Biochemist: How does a binder grip a helical surface where acidic side chains crowd around a few greasy ones? That is the problem posed by this site on HPr, the bacterial phosphocarrier protein, and our binder is a nanobody.

The target sequence is: MRCVDLRIVNKLGLHARASSKFIQVARQFRCNIEIGVRDGELVDAKGILNLLTLAAGKGTVLTLRVNGEDEEDALEALKSIIADRFGEAE

The starting nanobody, numbered sequentially rather than by an antibody scheme, is: QVQLVESGGGLVQPGGSLRLSCAASGISVDIIMAGWYRQAPGKQRELVARSVGTSYTAYADSVKGRFTISRDNDKSTVYLQMNSLKPEDTAVYYCNILGRVRSSGDYGKSWGQGTQVTVSS

Predicted complex (target, then binder):
């Protein structure tokens, strides 16, 4: 099990398009993936409504928890998409 | 254990192009995630391009618009098309594949041995 904090860096944050891309990446992996604002409750990160409900804006620190056989690869991929601003120019 | 064979490196003039290939040897895998990394002498290995599933690709800022990662899942092969090459792209290029073996469903993560790319006048 790995648990890390990541900062949202794209201008629009976890709005519909970014959340959809996050889900598309997350669902490639077998491990359990949970996400929440720091110090908040963690929710299933493979559910689109859960991500949208977070309403995480730019600068928000999220906790990402991964647990399973491919947890390290899932973590690496999800860090990458966040650092890449979910493919958005800003 | 999945073995990867990298190819397509070499010496090229600035502005030139190369296409790198990375193929699983002797076994068929579904590609879950693939990455191309590079390491210049005395530097840390850095991510160049990543592909996850069929819909997400990411690139290092230094190669955006010049490099394209792609895959042929039926051949268990990943490619890196490198265009407009610059001397600073000189490095050993490594591929990394997380794949699911089609026959068993087992996960296999592997690295290639590396292929040298040299961009010089």
């Amino acid at each position: 099990m790995r648990c890390v904090d990541l900062r949202i860096v794209n201008k629009l944050g976890l709005h519909a398009r970014a959340s959809s891309k996050f889900i598309q990446v997350a669902r490639q992996f077998r491990c359990n993936i949970e996400i929440g604002v720091r110090d908040g409750e963690l929710v299933d990160a493979k559910g689109i409504l859960n991500l949208l409900t977070l309403a995480a804006g730019k600068g928000t620190v999220l906790t990402l928890r991964v647990n399973g056989e491919d947890e390290e690869d899932a973590l690496e991929a999800l860090k990458s998409i966040i650092a890449d601003r979910f493919g958005e120019a800003e | 254990q999945v073995q990867l064979v990298e190819s397509g490196g070499g010496l090229v003039q600035p502005g030139g192009s190369l296409r790198l290939s990375c193929a699983a040897s002797g076994i068929s895998v579904d590609i879950i995630m693939a990455g191309w990394y590079r390491q210049a002498p005395g530097k840390q290995r850095e991510l160049v391009a990543r592909s996850v599933g069929t819909s997400y690709t990411a690139y290092a800022d230094s190669v955006k618009g010049r490099f394209t990662i792609s895959r042929d899942n039926d051949k268990s092969t990943v490619y890196l098309q490198m265009n407009s090459l610059k001397p600073e792209d000189t490095a050993v290029y490594y591929c990394n594949i997380l794949g699911r073996v089609r026959s068993s469903g087992d996960y296999g993560k592997s690295w290639g041995q590396g292929t040298q790319v040299t961009v010089s006048s």

Structural biologist: Every structure and binding effect we discuss is computed, not measured. At the start, binder I32 in CDR1 and V52 and Y56 in CDR2 cover the target around V25, Q28, F29 and I81. Binder R50 and K109 pair with target E76 and D73, while CDR3 also reaches the loops carrying target R30 and D70. Each candidate makes one substitution in the running best and is compared with it.

Biochemist: Can I order Y107L, in CDR3, without losing binding?

Structural biologist: No, predicted binding drops. The tyrosine lies against target R30 and D70 and hydrogen-bonds to D70. Leucine still touches D70 but has no hydroxyl to offer it. The pose also shifts, taking binder V52 off target Q28 and F29, so the cost may not be purely local.

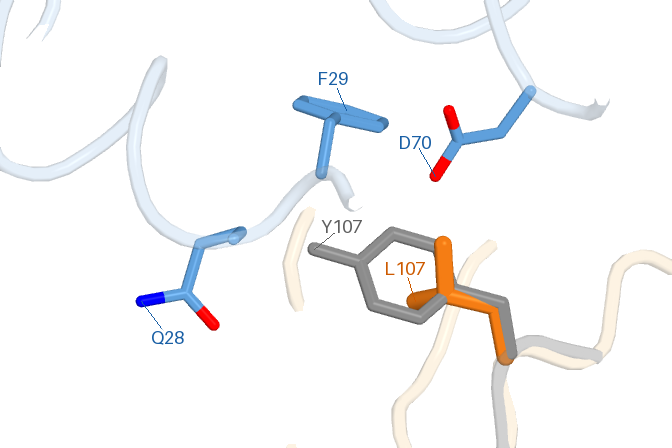
Y107L near target Q28, F29 and D70, with the old binder laid onto the new pose; in close-ups the old side chain is gray, the new one orange and target residues blue. In every panel, a dashed line is a polar contact in that particular model; the discussion ignores those that don't recur across predictions.

Biochemist: What does R50F, in CDR2, do to binding?

Structural biologist: Binding is predicted to become much weaker. Arginine forms a salt bridge with target E76 and a hydrogen bond with S80. Phenylalanine can make neither, and the candidate finds no reliable placement on the target.

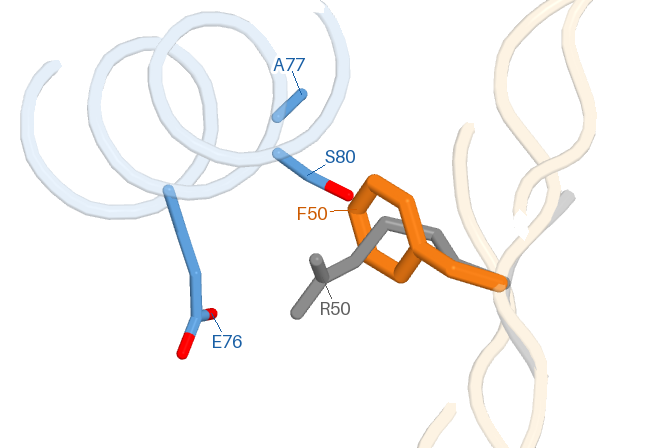
R50F near target E76, A77 and S80, with the variant laid onto the earlier design's pose.

Biochemist: Would R100H, in CDR3, give me a better binder?

Structural biologist: No, a far worse one in the prediction. The arginine sits near target R30, an apparent repulsion, yet with histidine the binding pose becomes uncertain. The starting contacts don't explain this.

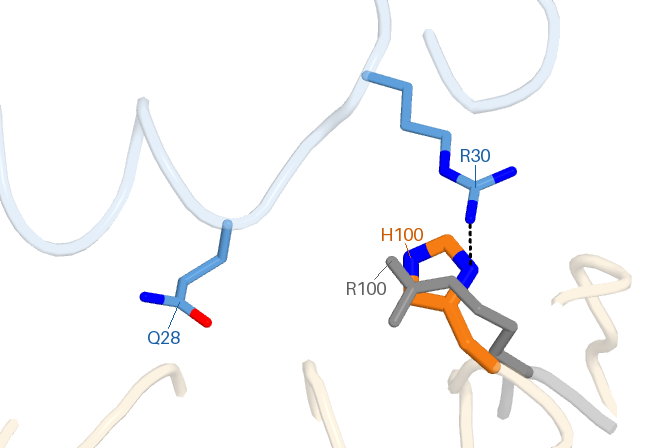
R100H with target Q28 and R30.

Biochemist: Is L98K, also in CDR3, safe to order?

Structural biologist: Yes, predicted binding improves. Leucine touches target F29 and D73. Lysine gives up F29 but stays against D73 and forms salt bridges with D73 and E76, so a long, positive side chain seems to suit this acidic helix face. Nearby, binder R100 gains a salt bridge to target E69, while binder G105 and Y107 lose hydrogen bonds to R30 and D70. L98K enters the running best.

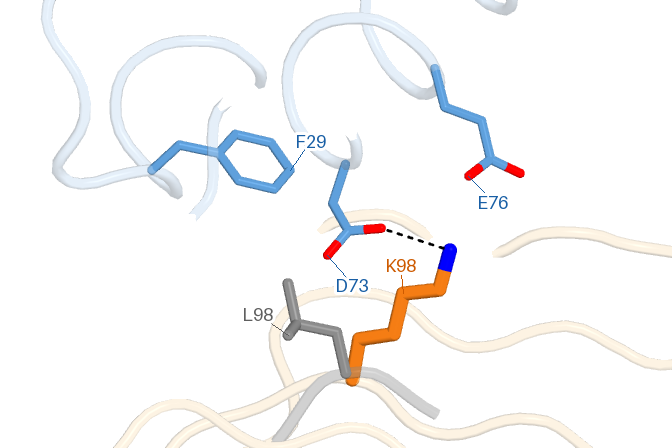
L98K with target F29, D73 and E76.

Biochemist: What is the consequence of G53S, in CDR2?

Structural biologist: Much weaker predicted binding. Glycine only grazes target Q28. Serine presses against it, but binder I32 loses Q28 and binder V52 loses F29. Even a small side chain may push its neighbours off the target.

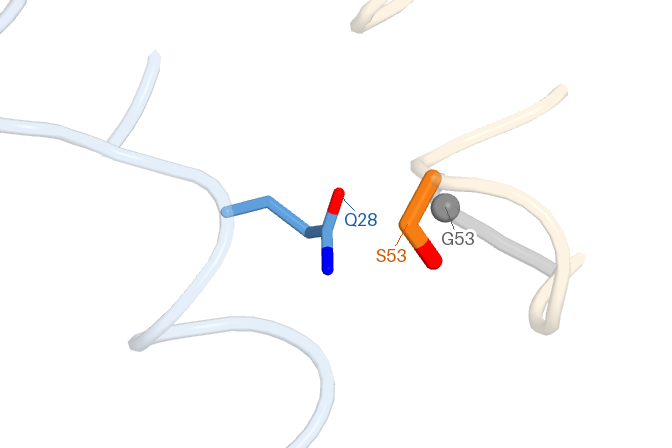
G53S with target Q28.

Biochemist: Would ordering R50Q get me a better binder?

Structural biologist: No, a worse one is expected. Glutamine preserves the hydrogen bond to target S80 but loses the packing against E76 and S80, along with the E76 salt bridge. Taken with phenylalanine, this suggests that polarity helps here, but arginine's charge and reach add more.

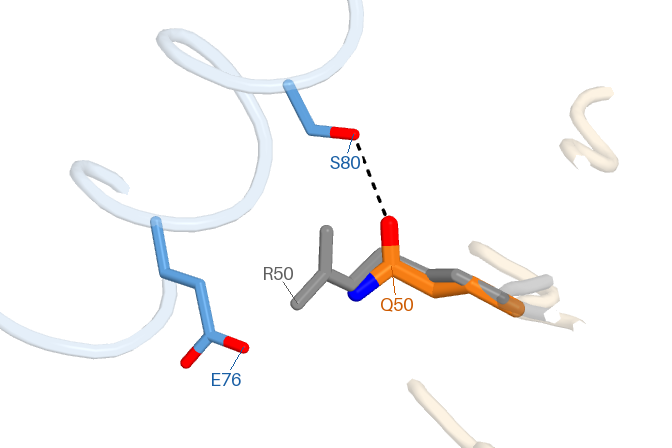
R50Q with target E76 and S80.

Biochemist: Can I put S55P into CDR2 and keep binding?

Structural biologist: No, predicted binding falls sharply. Serine hydrogen-bonds to target Q24, which proline merely brushes. Proline also removes a backbone NH and restricts the loop's shape, which may matter as much as the lost bond.

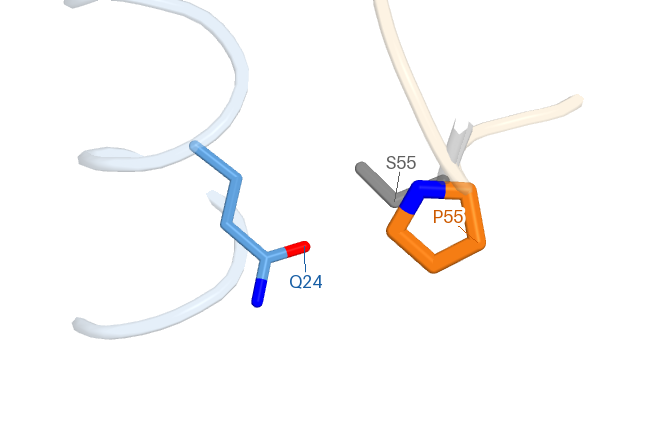
S55P with target Q24.

Biochemist: How does T54P, next door, affect binding?

Structural biologist: Modelled binding becomes stronger. Threonine has no persistent contact with the target and proline just skims Q28, so contacts hardly account for it. Perhaps the ring holds CDR2 in a shape that fits. The running best now carries T54P/L98K.

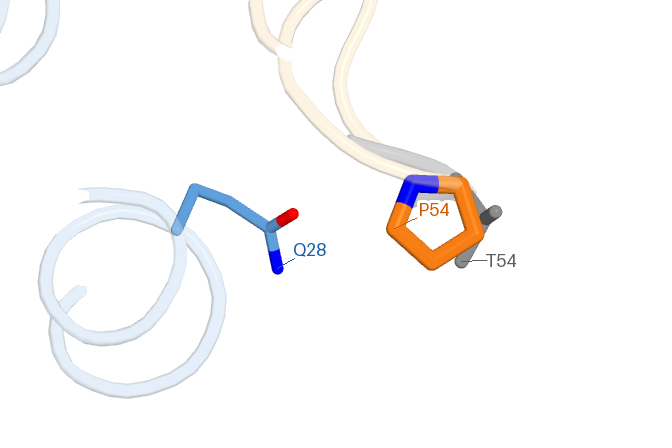
T54P with target Q28.

Biochemist: Would G53Y improve on that?

Structural biologist: No, it is predicted to be far worse. Tyrosine rests against target Q28, and other contacts appear, including binder P54 against target Q24. But binder V52 again leaves F29, and binder S55 loses its bond to Q24. With both small and large replacements faring badly, this spot probably needs glycine's compactness or backbone freedom.

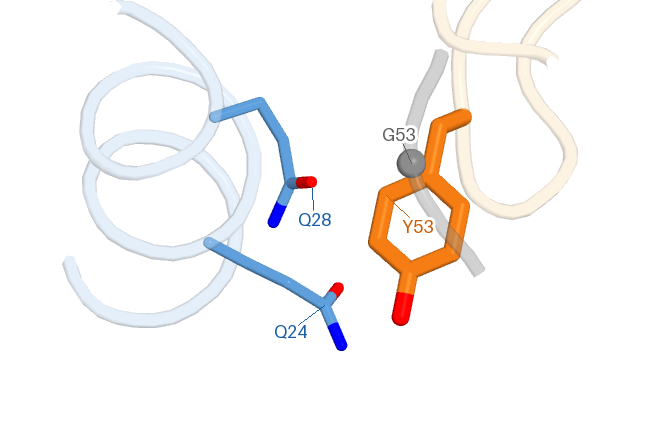
G53Y with target Q24 and Q28.

Biochemist: Can I order Y56I, in CDR2, without worrying about binding?

Structural biologist: No, binding likely drops in the model. Tyrosine here covers target V25 and I81 and hydrogen-bonds to S80 and D84. Isoleucine settles against K21, Q24 and V25 instead, leaving I81 and those polar partners behind. Hydrophobic bulk alone appears insufficient.

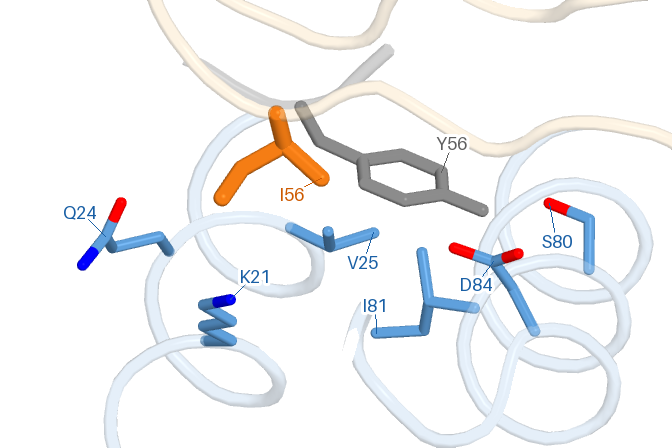
Y56I with target K21, Q24, V25, S80, I81 and D84.

Biochemist: What follows from P54L?

Structural biologist: Predicted binding becomes much weaker. Proline's light touch on target Q28 disappears, leucine finds no lasting partner, and binder V52 loses target F29. That fits the idea that this position matters through loop shape.

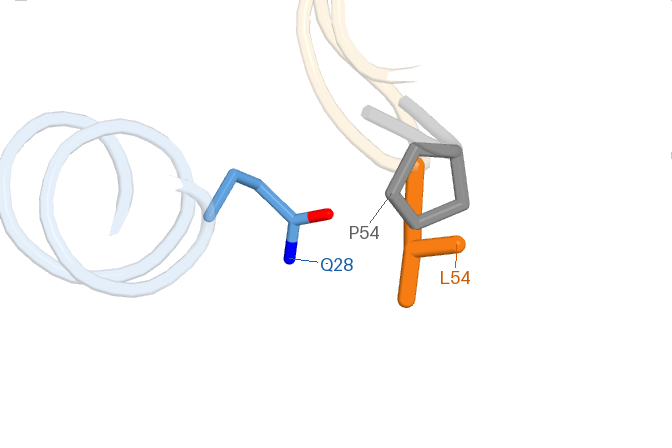
P54L with target Q28.

Biochemist: Would the charge reversal R100D make a better binder?

Structural biologist: No, a worse one, as computed. In the running best, arginine lies against target R30 despite their shared charge and forms salt bridges with E69 and D70. Aspartate pairs with R30, and binder G105 regains its backbone bond to that residue, but this apparently doesn't repay losing the acidic loop.

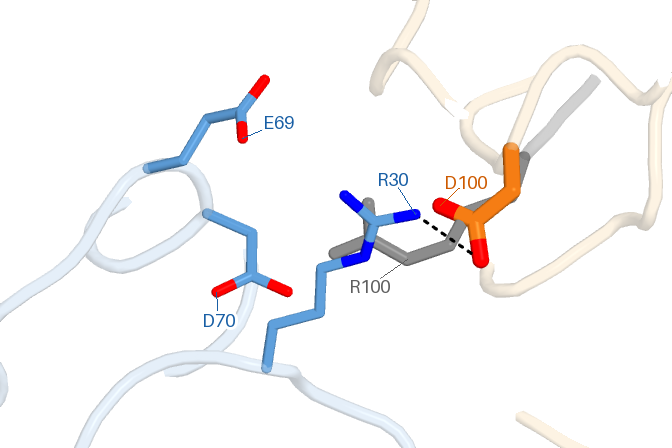
R100D with target R30, E69 and D70.

Biochemist: Can I order R100K and hold on to binding?

Structural biologist: No, expect a large drop. Lysine stays near the positive charge of target R30 but loses the packing against it and the bridges to E69 and D70, although the binder's G105 bond returns. Positive charge alone is not enough; arginine's broad, flat guanidinium group probably makes the fit.

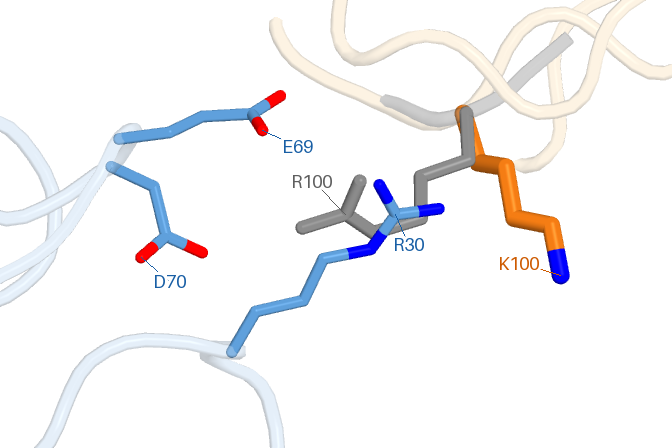
R100K with target R30, E69 and D70.

Biochemist: What effect does A58L, in CDR2, have?

Structural biologist: Binding is predicted to strengthen. Alanine scarcely reaches target S80 and D84, whereas leucine sits against both. Binder Y56 also gains contact with target K21 and F86 and a hydrogen bond to the G87 backbone, though binder S55 loses its bond to Q24. Leucine seems to fill a gap and help seat the tyrosine. The running best becomes T54P/A58L/L98K.

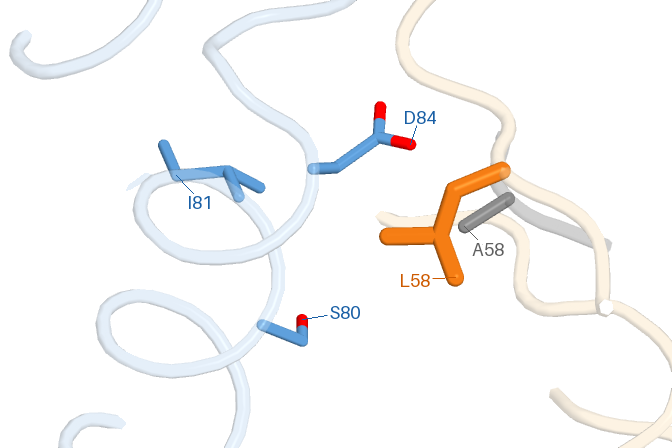
A58L with target S80, I81 and D84.

Biochemist: Would Y56D give me a better binder than that?

Structural biologist: No, a far worse one by prediction. Aspartate gains a salt bridge to target K21 and keeps I81 and the G87 bond. However, it abandons V25 and F86 and trades the hydrogen bond to D84 for a negative charge beside that acid. Lost packing and repulsion plausibly outweigh the new ion pair.

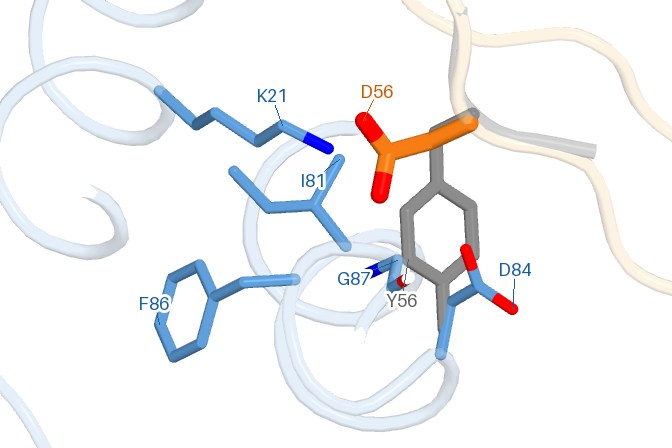
Y56D near target K21, I81, D84, F86 and G87, with the old binder laid onto the new pose.

Biochemist: Is L58R safe to order?

Structural biologist: No, modelled binding drops steeply. Arginine hydrogen-bonds to target S80 but forms no salt bridge with D84, and leucine's packing against both is gone. Binder Y56 also loses target K21, F86 and G87, the very contacts that arrived with leucine. A nearby acid evidently does not guarantee a home for a positive charge.

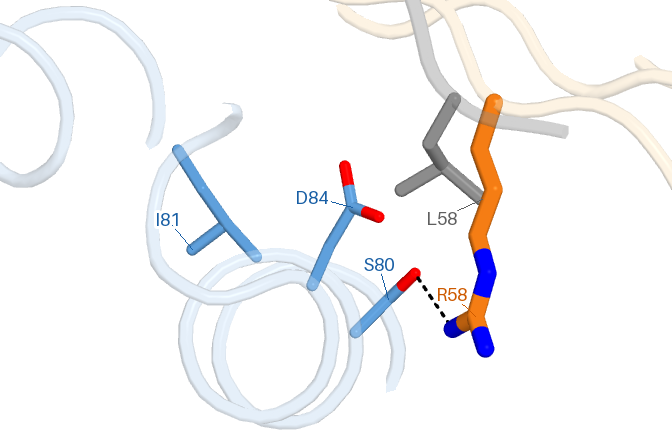
L58R with target S80, I81 and D84.

Biochemist: What does R100D do now that L58 is in place?

Structural biologist: Predicted binding again weakens. Aspartate once more exchanges the bridges to target E69 and D70 for one to R30. The binder's G105 bond returns and binder Y37 gains a hydrogen bond to target E76, but these apparently fail to compensate.

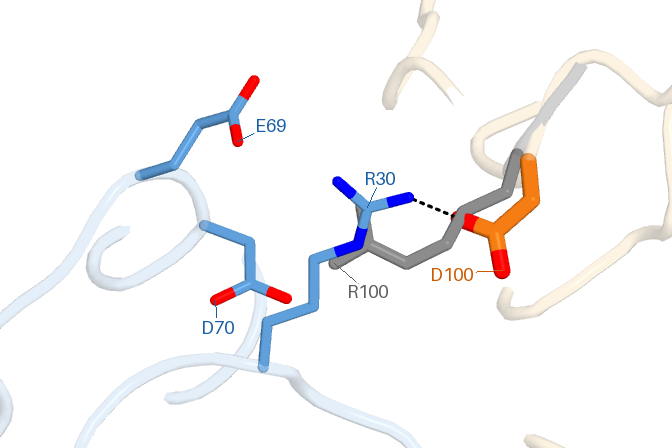
R100D in the L58 background, with target R30, E69 and D70.

Biochemist: Would ordering P54I give me something better?

Structural biologist: No, the prediction is a worse binder. Isoleucine loses the glancing contact with target Q28 and makes no stable new one. The contacts say little more, but proline now outranks threonine, leucine and isoleucine, consistent with a backbone effect.

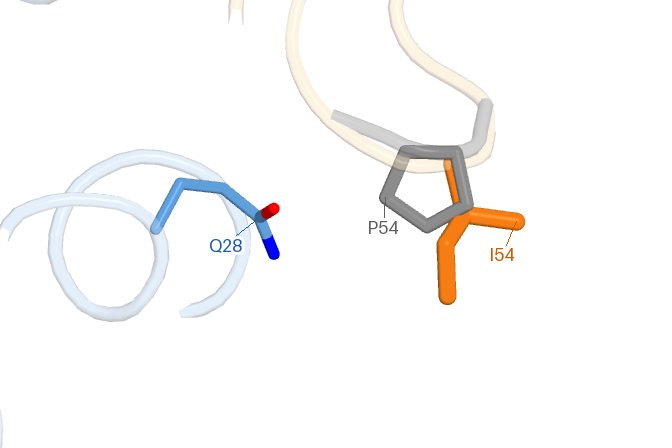
P54I with target Q28.

Biochemist: Can I order Y56F without losing binding?

Structural biologist: No, a large loss is predicted. Phenylalanine still lies against target K21, I81 and F86 and touches D84, but it leaves V25 and cannot hydrogen-bond to D84 or the G87 backbone. Since only the hydroxyl is removed, that group seems to anchor the ring.

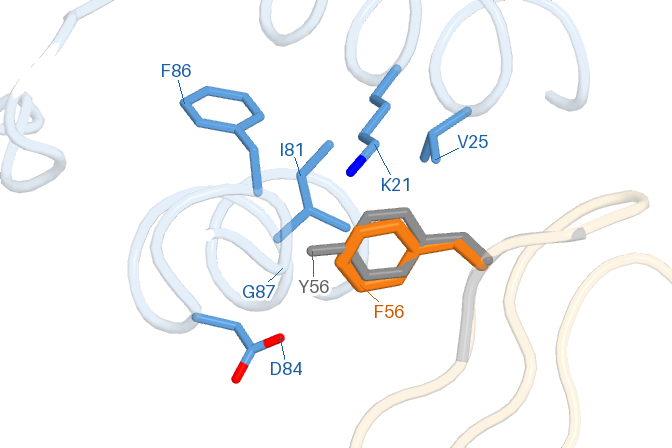
Y56F with target K21, V25, I81, D84, F86 and G87.

Biochemist: Which design comes out best overall?

Structural biologist: T54P/A58L/L98K, which is predicted to bind far better than the start and has a confidently modelled interface.

Its sequence is: QVQLVESGGGLVQPGGSLRLSCAASGISVDIIMAGWYRQAPGKQRELVARSVGPSYTLYADSVKGRFTISRDNDKSTVYLQMNSLKPEDTAVYYCNIKGRVRSSGDYGKSWGQGTQVTVSS

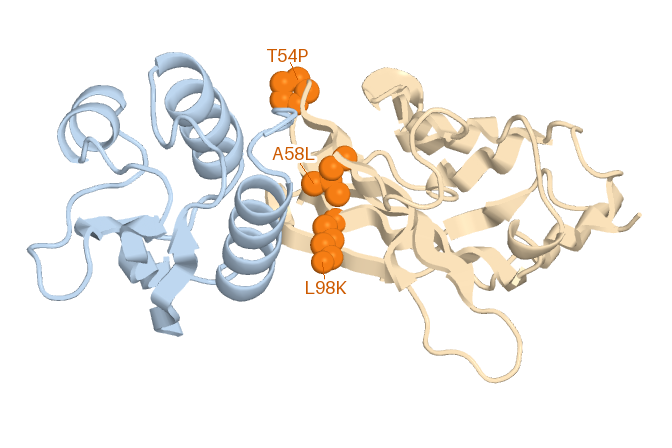
The whole final complex, with the target pale blue, the binder pale orange and the side chains that differ from the start as orange spheres.

Biochemist: So what does this target want from a binder?

Structural biologist: The predictions favor long, positive side chains along its acidic stretch: binder R50 against target E76, K98 between D73 and E76, and arginine specifically at binder position 100, reaching E69 and D70. Beside them, tyrosine is preferred to leucine at binder position 107.

Toward the target's C-terminal end, they favor binder Y56, with its ring against V25, I81 and F86 and its hydrogen bonds to D84 and G87, supported by nonpolar L58 over target S80 and D84. In the CDR2 turn they favor G53, P54 and S55, probably largely for shape. Binder I32, M33, V52 and K109 also contact the target, but no candidate tests them.

They argue against any side chain tried at binder position 53, proline at 55, charge at 56 or 58, and removing the hydroxyl of Y56 or the arginines at 50 and 100. Here a new contact is often a poor trade when it unseats a neighbouring one.